Designing a minibinder against DNA polymerase III subunit chi

A phenylalanine in a proline-rich loop was the landmark of this site on DNA polymerase III subunit chi from Rhodocyclales. The binder had 65 residues in two helices. All structures and binding outcomes here were computed, not measured.

Target: MTEVCFYHNAPDRLRVACVLAGKAHGNGRRIVVFAPDGGMARQFDQMLWTFTPLAFVPHVAATSPLAAETPVVIGTQFEGLPHDDVLINLGDDLPAGFERYRLVIEIVGRSDPERQAARGRYRAYQGRGCALRAHDLAQRSGE

Starting binder: NVEEIEAAIKKNKEMLKEKQNELRKFMKESGGKGPEEIKKAKKEKRGLKRYIRRLERRLEREKNQ

In silico complex, binder last:
Amino acid sequence: MTEVCFYHNAPDRLRVACVLAGKAHGNGRRIVVFAPDGGMARQFDQMLWTFTPLAFVPHVAATSPLAAETPVVIGTQFEGLPHDDVLINLGDDLPAGFERYRLVIEIVGRSDPERQAARGRYRAYQGRGCALRAHDLAQRSGE
Amino acid sequence: NVEEIEAAIKKNKEMLKEKQNELRKFMKESGGKGPEEIKKAKKEKRGLKRYIRRLERRLEREKNQ
């Protein structure tokens, strides 16, 4: 059963995605980042090298012949994406076929349109019977 | 594809060099304080080195076909 974690009140959605991808990679997991906007995908690709000076996270585009053997893969189209573990969704819609992944990470910025779109995705995941958790980035985590 | 694999190796080697320099600066400026961050970074550095070696082995296979 796919688990879905929402991280909301994100001050910078892409930077939060980098942090979460890096943490998952550090724990030995394999990550797909779905970024359907090509500009966003390019910015995330570049930011993943520079978001912290101490990160050594290998990543490639999903179109690369190296995608299946690379720990972090960035795709602009969901069809044909590799791995089966962690999916970070940077799109506005529910990714079709997300159930293949054990964990889906949703990141929600502070604007009303982002919050509205995320509520729609939350309800869709809930209707699919996914286990849902939420993390408020404006507060310190207790548990 | 040989060209795409070669480009990936070159990029990852360049990034490894840059990130190693950043790690050295961090260790020097911290005076050895922050051992958990340093330990994590060294583990990730070893992982990137292993990834580059896998790409090099794949490149040799592609060139021999």

That phenylalanine, target Phe56, met both binder helices. Beside it, binder Lys19 hydrogen-bonded to the target backbone at Trp49, Thr52, Pro53 and Ala55. Farther along, binder Tyr51 lay against target Pro58, Thr70 and Pro71, and binder Arg58 paired with target Glu69. The starting sequence served as the first working design, against which mutants were judged.

The first mutant changed lysine 19 to tyrosine, tyrosine 51 to isoleucine and arginine 54 to tryptophan, and was predicted to hurt binding severely. No reliable complex emerged. Two hydrogen-bonding side chains had gone at once, but the blame could not be apportioned.

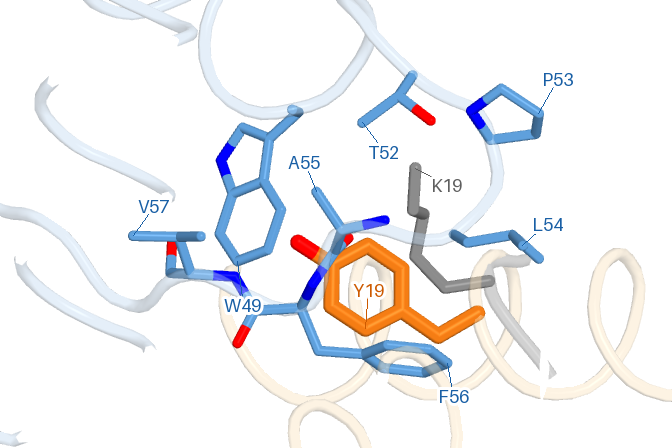
Lysine 19 to tyrosine, overlaid on the earlier pose near target Trp49 and Phe56, with the old side chain gray, the new orange and target residues blue. In every panel, a dashed line is a polar contact in that particular model; a bond that most other predictions lack is treated as absent in the text.

With leucine 23 to phenylalanine, glutamate 44 to alanine and leucine 48 to phenylalanine, predicted binding improved. Binder Phe48 added target Trp49 and Val57 to the leucine's contacts with Phe56 and Pro58, while binder Phe23 reached Phe56 as well as Leu54. Ala44 gave up a hydrogen bond to the target backbone. Broader nonpolar packing probably outweighed that loss, and all three replacements entered the working design.

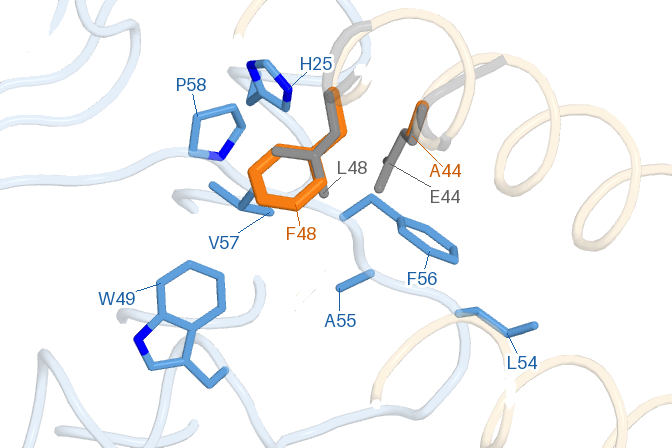
Leucine 48 to phenylalanine and glutamate 44 to alanine, with target Trp49, Phe56, Val57 and Pro58.

Changing tyrosine 51 to valine and arginine 58 to tyrosine undermined the modelled interaction. Valine kept target Pro58 and Pro71 but lost Thr70 and its hydrogen bond. The new tyrosine offered packing without the arginine's salt bridge to target Glu69 or its bond to the Pro65 backbone. Either polar loss could have mattered.

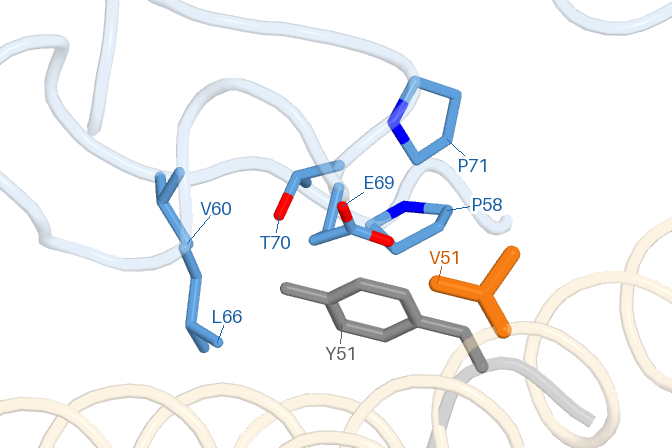
Tyrosine 51 to valine, with target Pro58, Thr70 and Pro71.

Replacements of glutamate 4 to lysine, methionine 15 to phenylalanine and phenylalanine 26 to tryptophan were predicted to hurt binding badly. The originals had rested on target Pro65, Trp49 and the Pro53–Leu54 pair, respectively. The mutant had no dependable pose, leaving the cause unresolved.

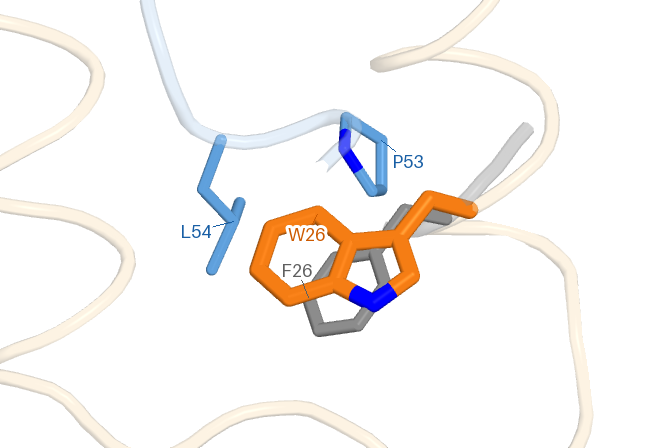
Phenylalanine 26 to tryptophan, overlaid on the earlier pose beside target Pro53 and Leu54.

As for lysine 19 to tyrosine, alanine 41 to valine and lysine 45 to tyrosine, predicted binding was essentially unaffected. Binder Val41 and Tyr45 kept their predecessors' partners, target Leu54 and Phe56. Tyr19 retained only the backbone bond to target Trp49, but gained packing on Trp49 and Pro53, perhaps in compensation. Tyrosine could therefore be accommodated here, though the working design stayed unchanged.

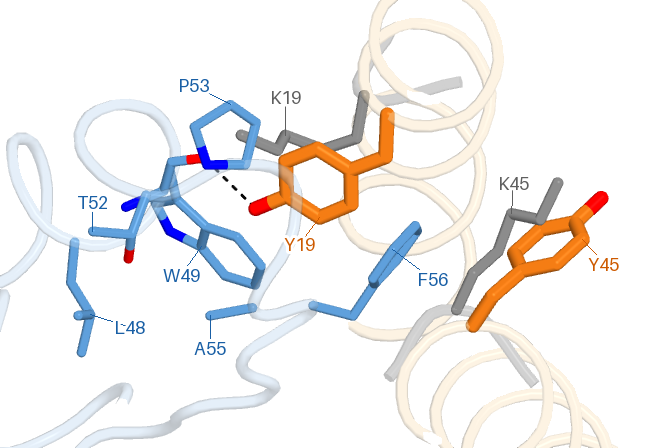
Lysines 19 and 45 to tyrosine, with target Trp49, Pro53 and Phe56.

With asparagine 12 to alanine and lysine 19 to asparagine, the modelled interaction was greatly weakened. Position 12 had only grazed target Trp49. Asn19 held just the bond to target Ala55, and binder Phe23 and Phe26 lost some packing. Asparagine plausibly had neither lysine's reach nor tyrosine's compensating surface.

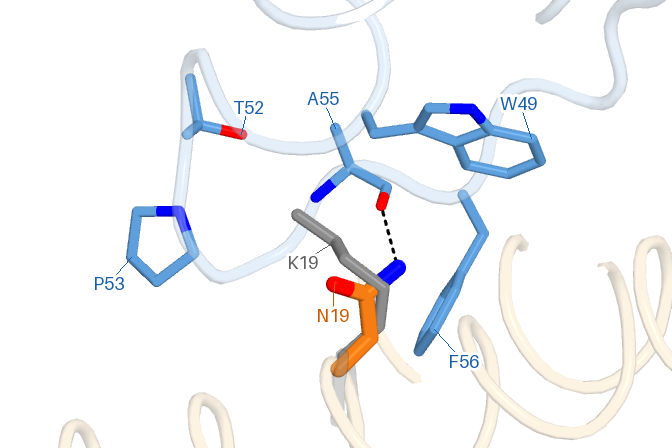
Lysine 19 to asparagine, with target Trp49, Thr52, Ala55 and Phe56.

Changing alanine 8 to isoleucine and methionine 15 to lysine was predicted to help binding. The alanine had scarcely reached target Leu66, whereas isoleucine packed against it, apparently filling a nonpolar gap. Binder Lys15 lay on target Trp49 as methionine had. Both replacements were carried forward.

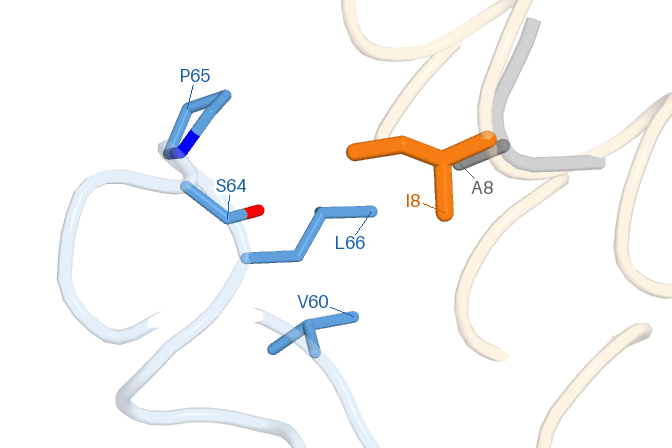
Alanine 8 to isoleucine, with target Pro65 and Leu66.

For asparagine 21 to glutamine, lysine 25 to aspartate and asparagine 64 to alanine, predicted binding held level. None of these positions consistently touched the target before or after, and the mutant was set aside.

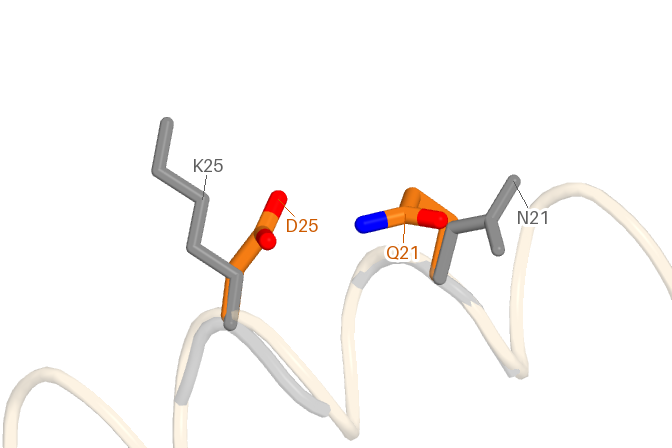
Asparagine 21 to glutamine and lysine 25 to aspartate, with no target residue close enough to draw.

Changing lysine 10 to glutamate and leucine 55 to valine left the modelled interaction undisturbed. Position 10 lay off the interface, and the smaller valine still packed on target Leu66. Neither replacement was kept.

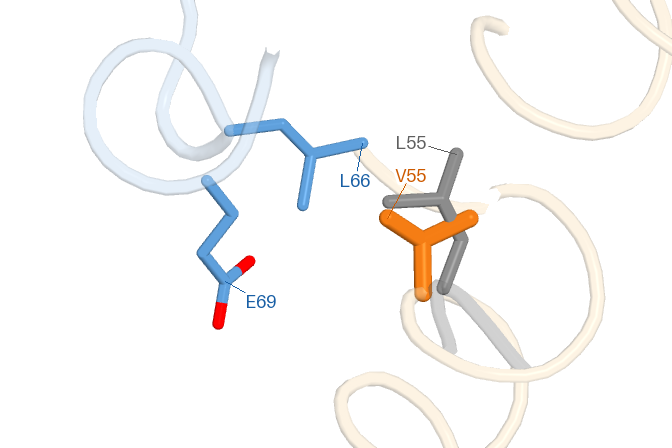
Leucine 55 to valine, with target Leu66 and Glu69.

Taking lysine 19 to arginine, glutamate 22 to lysine and phenylalanine 26 to asparagine was predicted to be very damaging. No credible pose remained. Arginine's broad tip may have fitted the target backbone poorly, or losing the ring on target Pro53 and Leu54 may have sufficed.

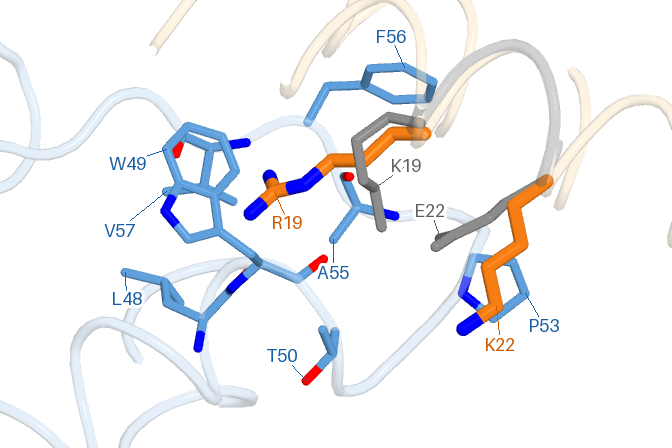
Lysine 19 to arginine and glutamate 22 to lysine, overlaid on the earlier pose near target Trp49, Pro53 and Phe56.

With asparagine 1 to glutamine and lysine 25 to aspartate, predicted binding hardly moved. The binder's first residue lost only a glancing touch on target Pro65, and position 25 remained clear of the target. The working design stood.

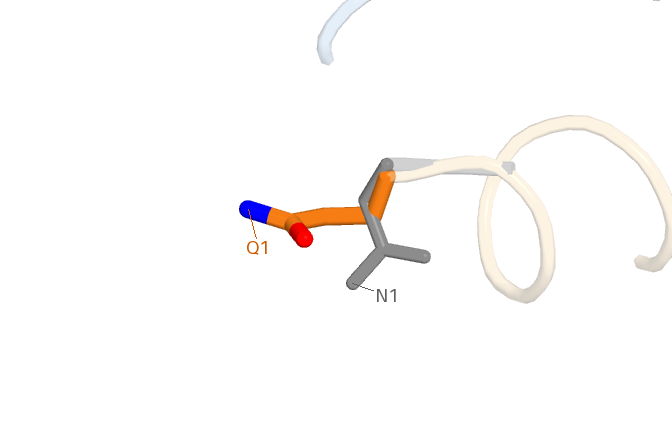
Asparagine 1 to glutamine, with no target residue near enough to show.

Changing alanine 41 to proline and leucine 55 to histidine sharply undermined the modelled interaction. Proline still touched target Leu54 but may have strained the binder's second helix. Histidine extended beyond target Leu66 to Glu69, while binder Arg58 lost its packing on that glutamate, suggesting crowding.

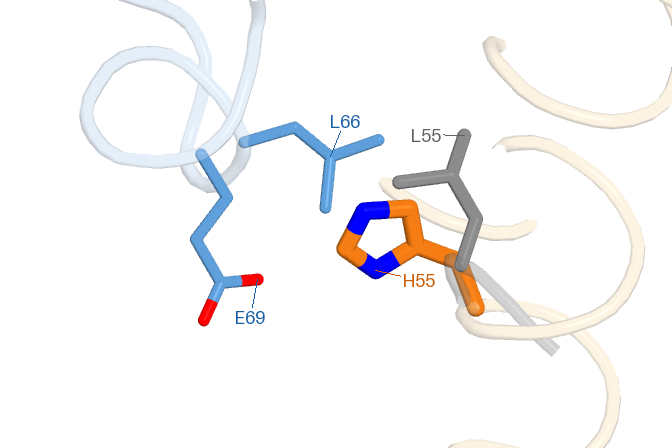
Leucine 55 to histidine, with target Leu66 and Glu69.

Replacements of lysine 15 to glutamate and arginine 61 to asparagine were predicted to hurt binding heavily. The complex could not be placed with confidence. Binder Arg61 had formed another salt bridge to target Glu69, which asparagine could not supply, and glutamate may have suited the face of target Trp49 poorly.

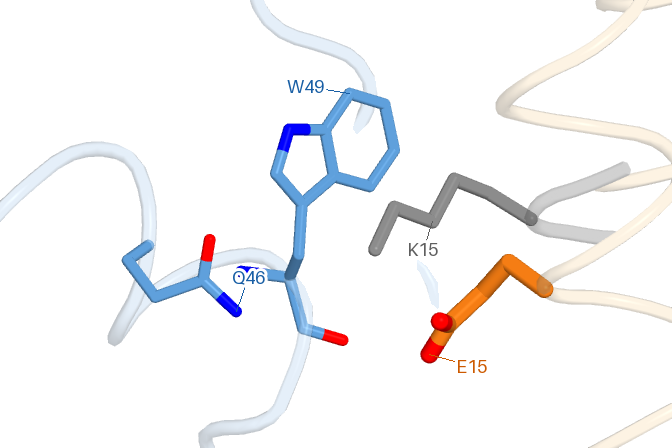
Lysine 15 to glutamate, with target Gln46 and Trp49.

With isoleucine 8 to aspartate, phenylalanine 23 to tyrosine and tyrosine 51 to valine, predicted binding suffered greatly. Binder Tyr23 preserved the old contacts, but Val51 again lost target Thr70. Asp8 left target Leu66 for Val60 and a hydrogen bond to Ser64, probably a poor exchange that put charge against a nonpolar patch.

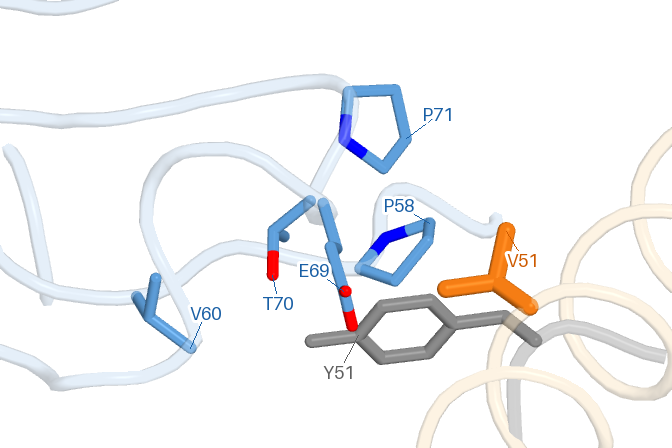
Tyrosine 51 to valine, with target Pro58, Thr70 and Pro71.

Changing valine 2 to isoleucine, lysine 15 to methionine and lysine 25 to aspartate left the modelled interaction much as it was, and none was adopted. Only position 15 touched the target, still at Trp49. Since restoring methionine cost nothing evident, binder Ile8 was the likelier source of the earlier gain.

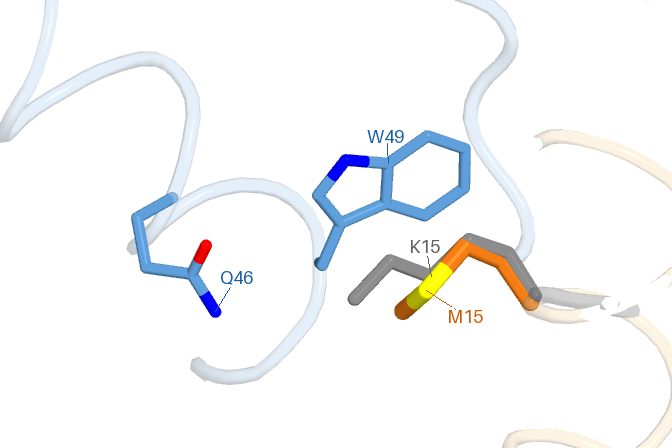
Lysine 15 to methionine, with target Gln46 and Trp49.

The combination of glutamate 4 to arginine, lysine 15 to tyrosine and leucine 55 to phenylalanine was predicted to hurt binding considerably. Binder Arg4 gained a bond to the target's Thr63 backbone, and Tyr15 stayed on Trp49. But Phe55, like histidine before it, reached target Glu69, and binder Arg58 lost packing on both Leu66 and Glu69. A ring here may have displaced the arginine.

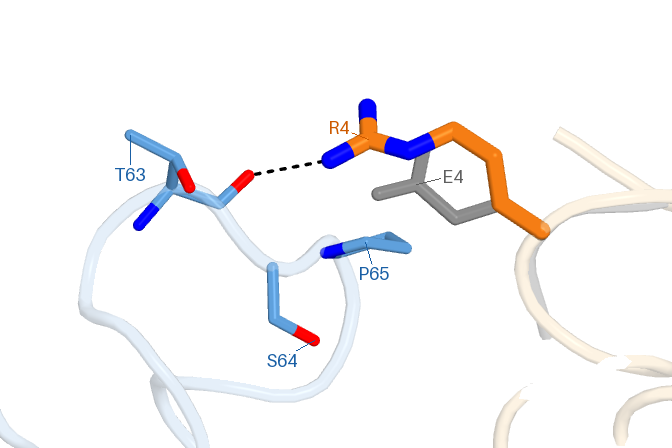
Glutamate 4 to arginine, with target Thr63, Ser64 and Pro65.

For phenylalanine 26 to lysine, tyrosine 51 to histidine and arginine 61 to lysine, predicted binding declined. Each replacement shed something: position 26 lost target Leu54, position 51 lost Pro71 and the Thr70 hydrogen bond, and position 61 lost the Glu69 salt bridge despite keeping its charge.

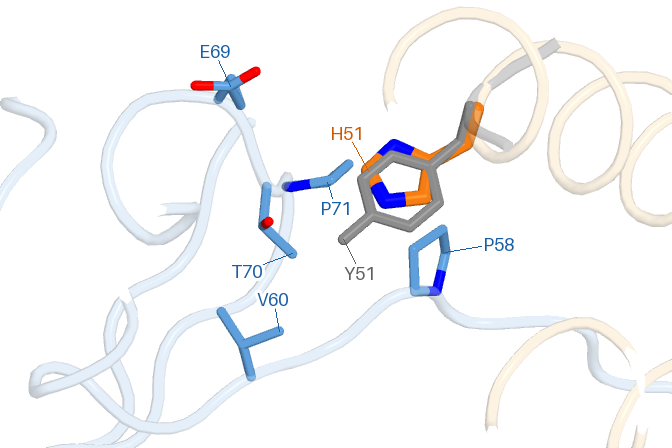
Tyrosine 51 to histidine, with target Pro58, Thr70 and Pro71.

Changing glutamate 4 to glutamine, alanine 41 to glutamate and arginine 58 to alanine greatly weakened the modelled interaction. Binder Gln4 stayed on target Pro65, but Glu41 only brushed Leu54. Ala58 surrendered the salt bridge, the backbone bond and most of the packing, a plausible though not isolated cause.

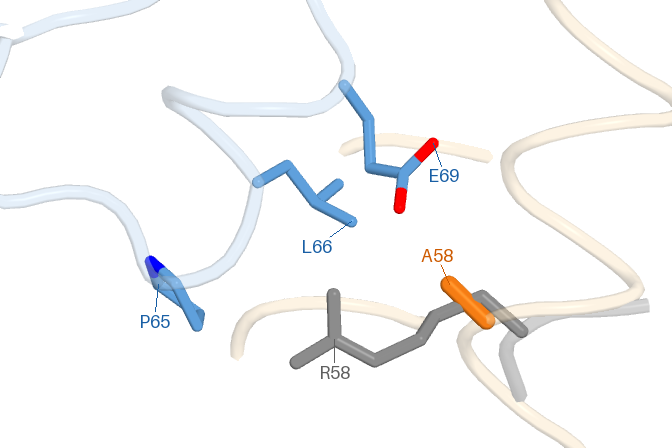
Arginine 58 to alanine, with target Pro65, Leu66 and Glu69.

The best design was thus the working design carrying Ile8, Lys15, Phe23, Ala44 and Phe48. It was predicted to bind far better than the start, with a confidently modelled interface.

Final binder: NVEEIEAIIKKNKEKLKEKQNEFRKFMKESGGKGPEEIKKAKKAKRGFKRYIRRLERRLEREKNQ

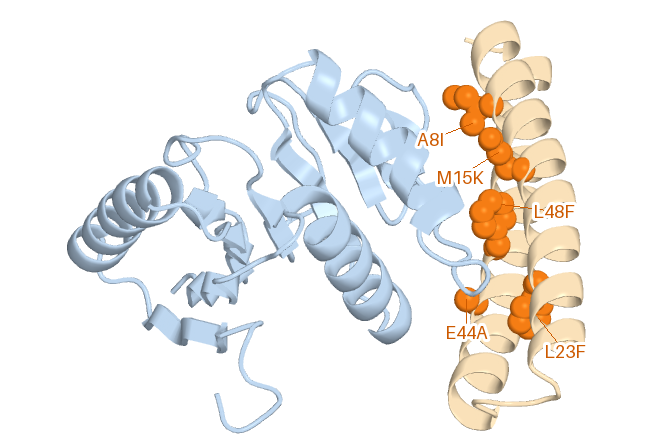
The final complex, with target pale blue, binder pale orange and side chains differing from the start as orange spheres.

What the predictions favored against this target was nonpolar cover for its loops, supported by a few polar links. Binder phenylalanines at 23, 26 and 48, with a small alanine at 44, covered the stretch from target Pro53 to Pro58. Target Leu66 was best served by aliphatic side chains: isoleucine at binder position 8, and leucine or valine at 55. Target Trp49 accepted lysine or methionine at binder position 15. The favored polar links were binder Lys19 to the target backbone, with tyrosine a tolerable substitute, binder Tyr51 to target Thr70, and binder Arg58 and Arg61 to target Glu69.

The predictions argued against shortening those polar side chains, rings at binder positions 15 and 55, acids at 8, 15 and 41, proline at 41, and giving up Phe26. Those warnings came from mutants with several replacements, so each remains an inference.